Biochemist: The target is an SH3b domain-containing protein, with this sequence: MSLLAVLASGAQAVDYRSTARHGVIVYDAPADTASKRFILSANIPLEMLSEQGDWIRVRDRDGTLSWIKKSDVVARRYVQVSRMSAVHQAANKSSATIYKVERNVLLELLDSAGSGWLKVKHRDGPIGFIRIEDVWGA

The binder is a nanobody of 116 residues, starting as: QLQLVESGGGLVQAGGSMRLSCAASGSSDAPFTGWHRQAPGKQRELVAAINDFIIYEDDSVKGRFTISRDNTKNTVYLQMNSLKVEDTAVYYCARTRHLFDKPAYWGQGTQVTVSS

Here is the predicted structure of the unmutated complex.
């Protein structure tokens, strides 16, 4: 008798935040006296891993772990384009491309559109849909 | 005091290729360069646009026209391949802040004539 394994992951949705402003510093440890690793631009997506007081442990797109102050992130979501990609008029492959975005471009994440699509906005362009596999941070 | 100068237009046979250039001088807070065309008796239509982040190519020219830029020369190019008679138009470059904005700055235009 085969059992269907129900994959009951305690699926905590992957929790992302964005840097609040240009010039945000990340640290080696959760302390003001810790070594500064690097400085981030605004709206950079980071994966939140854990909290310790006023500090958050984060992972960046390259997989690097560091610490950031809670006050230096915001809940508004951005994604970062992994490769030159199409932004579509609708959330399916057959819909027309509105425009293309370059690698590393930041897009505001407005909503999940299901079936592997994200509703996004670039400041310089109209709202559209991008495949989740073409970005990091969702 | 932004200035836009188009060049590269002329006469070409159908199926041929042509490259337009749009050289910019002066400064502007309008980062998009768009190529528009106006055929006789028609309104100007956007055919391609580019800035640091976004590339747009209209469906009527997709696969045939490629927009690119050389920031060291402050110049935007429109490579036009597989030209058709209906591509005959005056081609203008223009600058905007956002992709589909109505342009306030235009070049003088360059004629492209595609003969059969």
């Amino acid at each position: 008798m085969s059992l269907l394994a129900v994959l009951a992951s305690g699926a905590q949705a992957v929790d992302y935040r964005s840097t609040a402003r240009h010039g945000v510093i990340v640290y080696d440890a959760p302390a003001d006296t810790a070594s500064k690793r690097f400085i981030l631009s605004a709206n950079i997506p980071l994966e939140m891993l854990s909290e310790q007081g006023d500090w958050i442990r984060v992972r960046d797109r390259d997989g690097t772990l560091s610490w950031i102050k809670k006050s230096d992130v915001v809940a508004r979501r951005y994604v970062q384009v992994s490769r030159m990609s199409a932004v579509h008029q609708a959330a399916n492959k057959s819909s027309a491309t509105i425009y293309k975005v370059e690698r590393n471009v930041l897009l505001e994440l407005l909503d999940s559109a299901g079936s592997g699509w994200l509703k996004v906005k670039h400041r310089d362009g109209p709202i559209g849909f991008i495949r989740i596999e073409d970005v990091w941070g969702a | 005091q932004l200035q836009l100068v188009e060049s590269g237009g002329g006469l070409v046979q159908a199926g041929g290729s042509m490259r337009l250039s749009c050289a910019a001088s002066g400064s502007s807070d309008a980062p998009f360069t768009g190529w528009h065309r106006q055929a006789p008796g028609k309104q100007r239509e956007l055919v391609a646009a580019i800035n640091d982040f976004i590339i747009y190519e209209d469906d009527s020219v997709k696969g045939r026209f490629t927009i690119s830029r050389d920031n060291t020369k402050n110049t935007v190019y429109l490579q036009m391949n597989s030209l058709k008679v209906e591509d005959t138009a005056v081609y203008y470059c223009a600058r905007t802040r956002h992709l589909f904005d109505k342009p306030a700055y235009w070049g003088q235009g360059t004629q492209v004539t595609v003969s059969s």

How does it sit on the target?

Structural biologist: Every structure and outcome here comes from a prediction model and its rating of the interface, with nothing measured in a lab. Numbering is sequential along each chain, without an antibody scheme.

In the binder's CDR2, F53 and I55 form backbone hydrogen bonds with target E102 and K100, respectively. The F53 ring rests on target V105 and H122, and binder I54 lies against target Y99, H122 and D124. In CDR3, L99 meets target Y99, and F100 covers target I98 and P126. The target's loop residue D124 also hydrogen-bonds with binder N51 and L99 and touches binder F32 and H98.

Biochemist: What does F32L do in the binder's CDR1?

Structural biologist: The modelled interface improves, and this mutant becomes the baseline. F32 leans on target D124, whereas leucine has no lasting contact with the target. The contacts don't explain the gain, though a smaller side chain may leave more room around that aspartate.

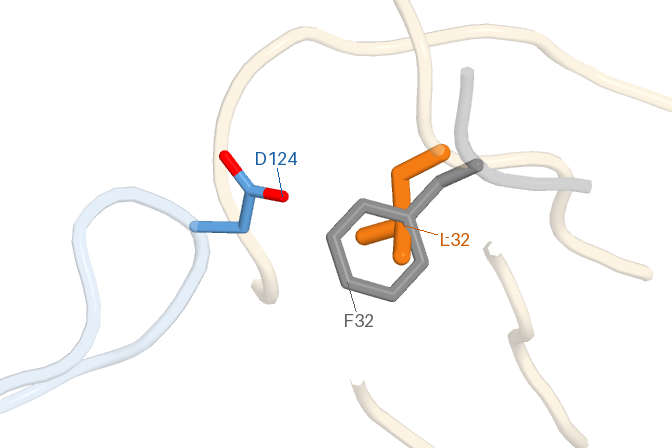
F32L beside target D124, with the old side chain gray, the new one orange and target residues blue. The close-ups each come from a single predicted structure, whose polar contacts are dashed; the discussion ignores those that don't recur across predictions.

Biochemist: With L32 in place, how does F100E in CDR3 fare?

Structural biologist: It is computed to be unfavorable, so F100 stays. The ring spans target I98 and P126, while glutamate keeps only P126. Both partners are nonpolar, so a charged group is probably a poor substitute for the ring's hydrophobic face.

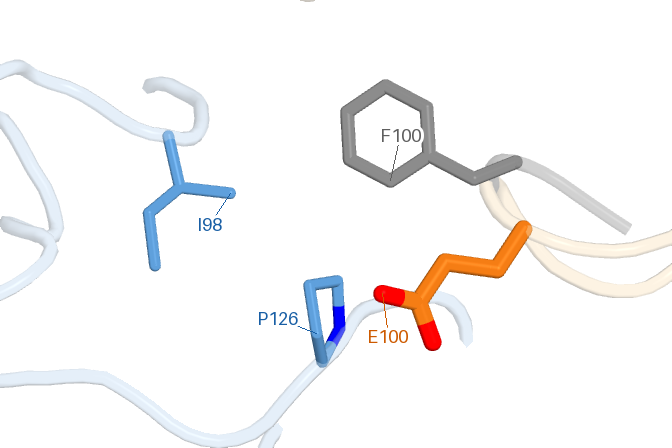
F100E with target I98 and P126.

Biochemist: What about F53E in CDR2?

Structural biologist: Predicted affinity is far lower, and the baseline stands. F53 lies on target V105 and H122 while its backbone bonds to E102, but with glutamate the model cannot place the binder reliably. I infer that this patch needs a ring or nonpolar bulk, and that burying a charge there is costly.

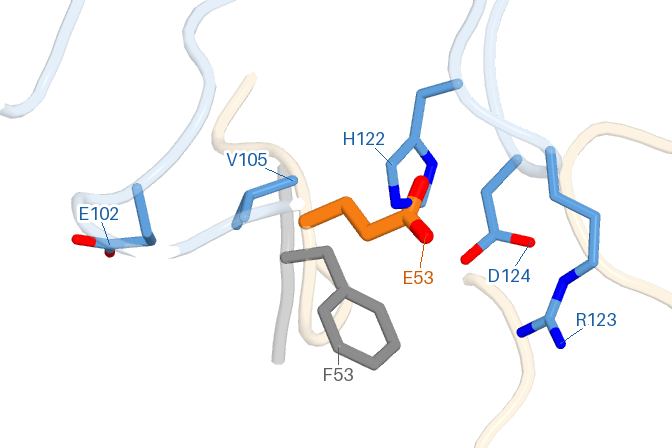
F53E overlaid on the baseline pose, with target E102, V105, H122, R123 and D124.

Biochemist: And Y56E, further along CDR2?

Structural biologist: The modelled interface deteriorates sharply, so the mutation is dropped. Y56 only grazes target I98 and Y99, yet the mutant has no dependable binding pose. Such light contacts don't account for so large a loss, although a carboxylate may be poorly accommodated beside that strand.

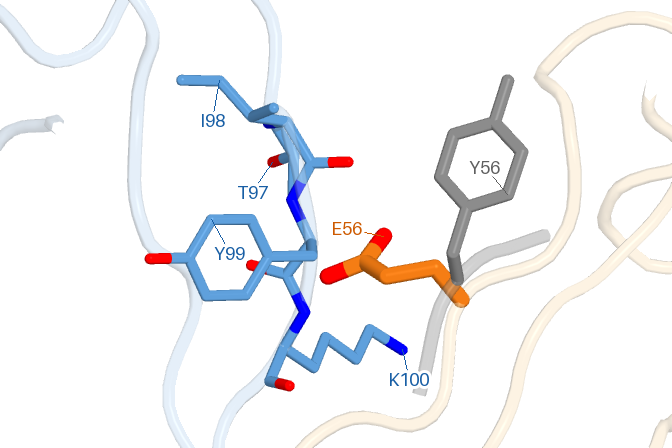
Y56E overlaid on the baseline pose, with target T97, I98, Y99 and K100.

Biochemist: Back in CDR3, how does F100Y compare?

Structural biologist: It is inferior by the score, and phenylalanine remains. F100 sits firmly against target I98 and P126, but tyrosine only brushes them. The sole chemical difference is a hydroxyl, whose added length or need for water may shift the ring away.

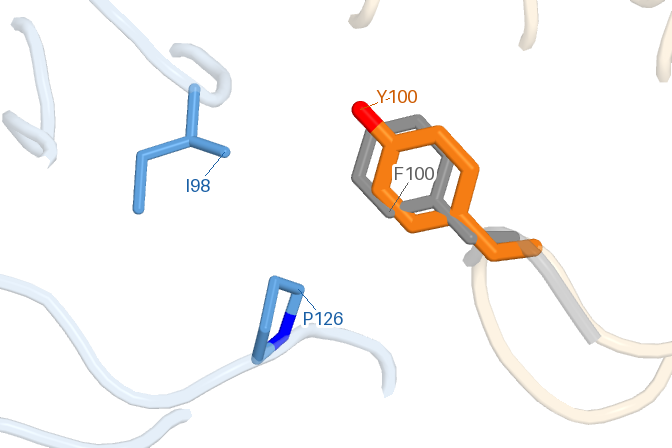
F100Y with target I98 and P126.

Biochemist: What happens with H98T in the same loop?

Structural biologist: Predicted affinity is essentially unchanged, and the baseline keeps histidine. In this baseline, binder H98 touches target D124 and G125 and hydrogen-bonds to the G125 backbone. Threonine retains just the D124 contact, which suggests that the bond to G125 contributes little.

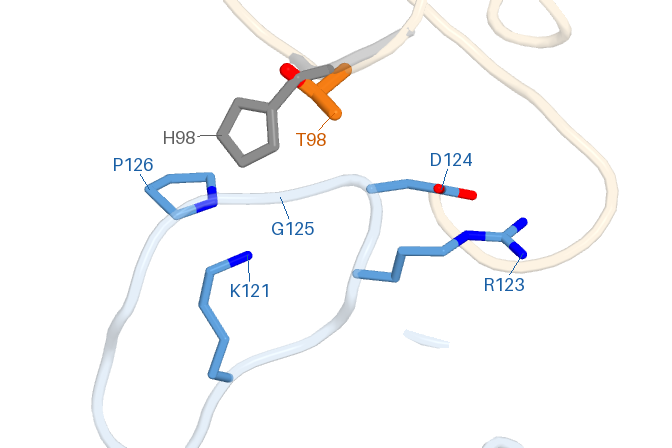
H98T with target K121, R123, D124, G125 and P126.

Biochemist: How about I55Y in CDR2?

Structural biologist: That is expected to hurt, so I55 stays. The backbone hydrogen bond to target K100 survives, and tyrosine adds packing against target M84 and K100. Those extra contacts don't explain the decline. Perhaps a beta-branched residue such as isoleucine better supports the extended backbone that pairs with the target strand.

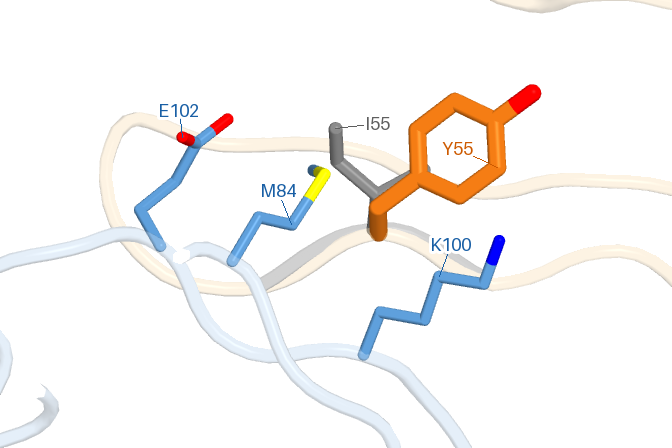
I55Y with target M84, K100 and E102.

Biochemist: And I55W at that position?

Structural biologist: It too is computed to be unfavorable against the baseline and is set aside. Tryptophan preserves the backbone bond to target K100 and spreads over M84, K100, V101 and E102. Touching more of the target need not mean fitting it better, and a bulky ring may strain the neighboring interactions.

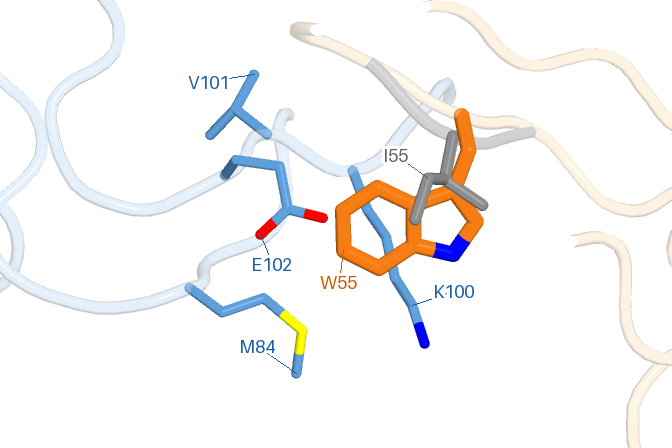
I55W with target M84, K100, V101 and E102.

Biochemist: What does D52E do in CDR2?

Structural biologist: Predicted affinity is higher, and E52 joins L32 in the baseline. Aspartate and glutamate both make only glancing contact with target E102, so the contacts offer no explanation. The charge is the same, and the extra methylene might let it settle more comfortably near that acidic neighbor.

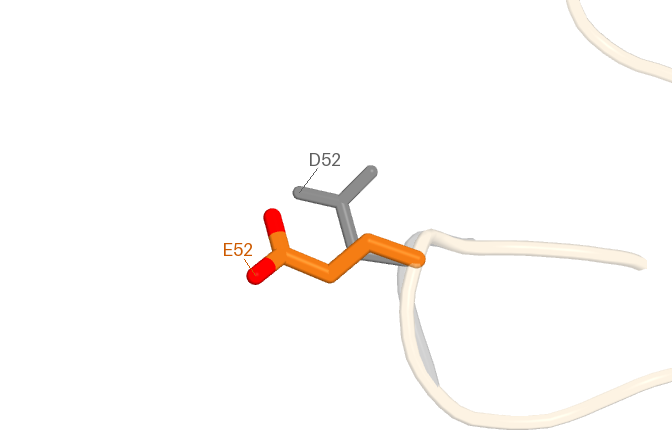
Close-up of D52E on the binder.

Biochemist: How does Y56H fare in that loop?

Structural biologist: This mutant is superior by the score, so H56 is carried forward as well. Where tyrosine skims target I98 and Y99, histidine forms a hydrogen bond to the I98 backbone. Its compact ring probably puts a nitrogen at a suitable distance from the strand, extending the bonding that CDR2 already makes there.

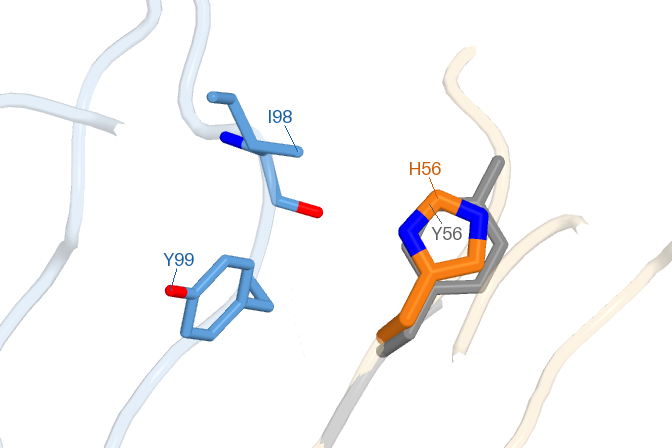
Y56H with target I98 and Y99.

Biochemist: On that baseline, what about F100M in CDR3?

Structural biologist: The modelled interface deteriorates, and F100 is retained. Methionine reaches target P126 but loses target I98. Binder H98 gains a hydrogen bond to the target's G125 backbone and contacts with G125 and P126, without making up the difference. Since methionine is also nonpolar, the shape of the phenyl ring seems to matter along with its hydrophobicity.

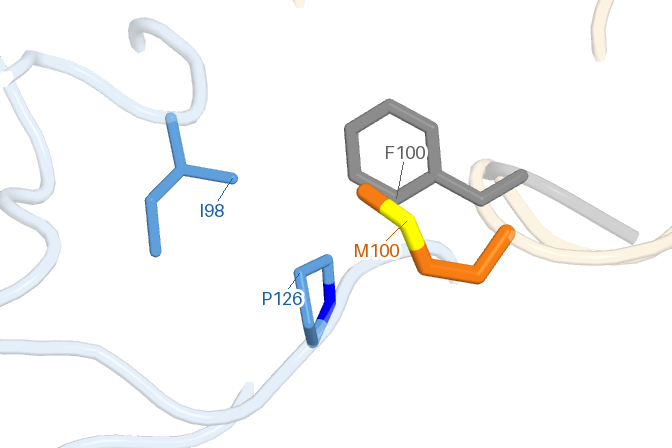
F100M with target I98 and P126.

Biochemist: What is the effect of I54V in CDR2?

Structural biologist: It is expected to hurt badly, so isoleucine stays. I54 fits against target Y99, H122 and D124, while valine keeps Y99 and H122 but no longer reaches D124. Only one carbon is removed, which suggests a closely fitted site where the side chain must bridge the target's strand and loop.

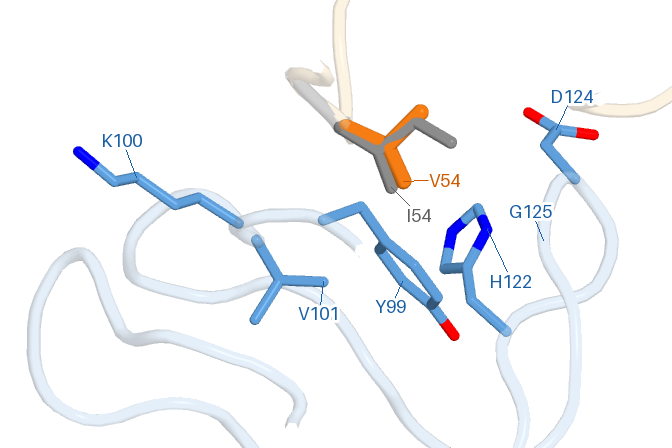
I54V with target Y99, K100, V101, H122, D124 and G125.

Biochemist: And F53D next door?

Structural biologist: It is far inferior by the score, leaving the baseline as it is. F53 covers target V105 and H122 and bonds to the E102 backbone, whereas the aspartate mutant yields no trustworthy arrangement of the complex. Both acids behave alike here, but they can't separate the cost of losing the ring from that of adding a charge.

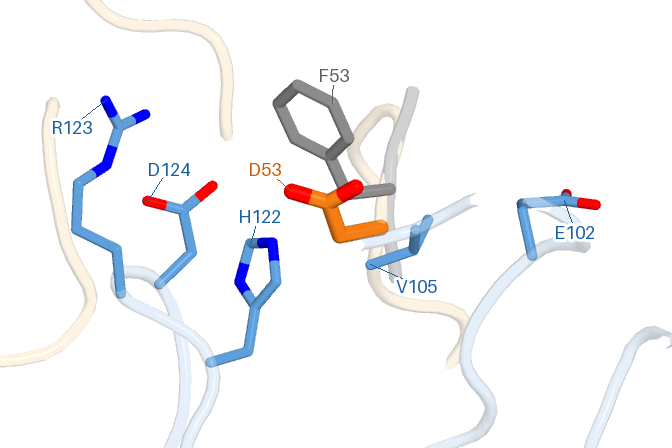
F53D overlaid on the baseline pose, with target E102, V105, H122, R123 and D124.

Biochemist: How does H56G in CDR2 compare?

Structural biologist: It is computed to be strongly unfavorable, and H56 remains. Glycine removes the side chain that bonds to the backbone of target I98, and the binder's placement becomes uncertain. Tyrosine supports a pose without that bond, so lost bulk or a more flexible loop probably contributes too.

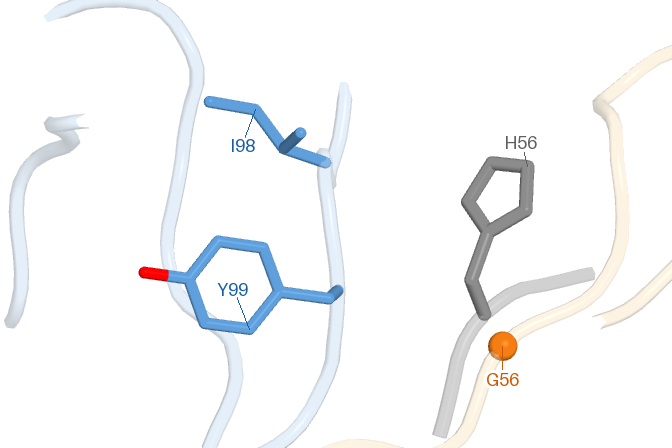
H56G overlaid on the baseline pose, with target I98 and Y99.

Biochemist: What about I55V in the same loop?

Structural biologist: It is computed to be about neutral, and the baseline keeps I55. In this baseline isoleucine touches target M84 as well as bonding to the K100 backbone, and valine does both. That fits the idea that a compact, beta-branched residue is enough here.

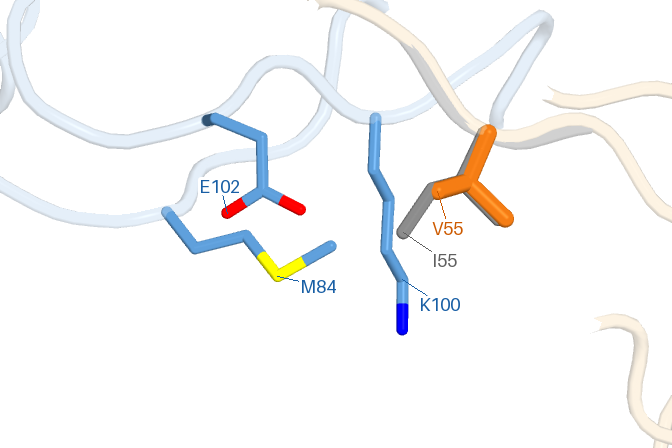
I55V with target M84, K100 and E102.

Biochemist: Which design ranks highest overall?

Structural biologist: The F32L/D52E/Y56H mutant, which is far superior to the start by the score and has a confidently predicted interface. Its sequence is: QLQLVESGGGLVQAGGSMRLSCAASGSSDAPLTGWHRQAPGKQRELVAAINEFIIHEDDSVKGRFTISRDNTKNTVYLQMNSLKVEDTAVYYCARTRHLFDKPAYWGQGTQVTVSS

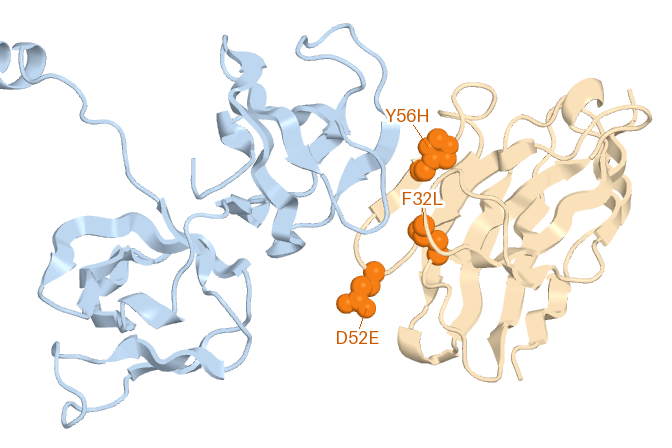
The whole final complex, with the target pale blue, the binder pale orange and the F32L/D52E/Y56H side chains as orange spheres.

Biochemist: So what does this target want from a binder?

Structural biologist: The predictions favor a CDR2 that hydrogen-bonds along the target backbone at I98, K100 and E102, while binder N51 and the backbone of L99 hold target D124. The key packing appears to come from binder F53 on target V105 and H122, binder I54 reaching from target Y99 to D124, and binder F100 across target I98 and P126.

Elsewhere on the binder, they favor histidine at 56 and isoleucine or valine at 55. Leucine at 32 and glutamate at 52 are preferred for less clear reasons, and 98 accepts histidine or threonine. They weigh most heavily against acids at 53, glutamate or glycine at 56, and shortening 54 to valine. They also disfavor large aromatics at 55, even with the added contacts, and glutamate, tyrosine or methionine in place of the plain phenyl ring at 100.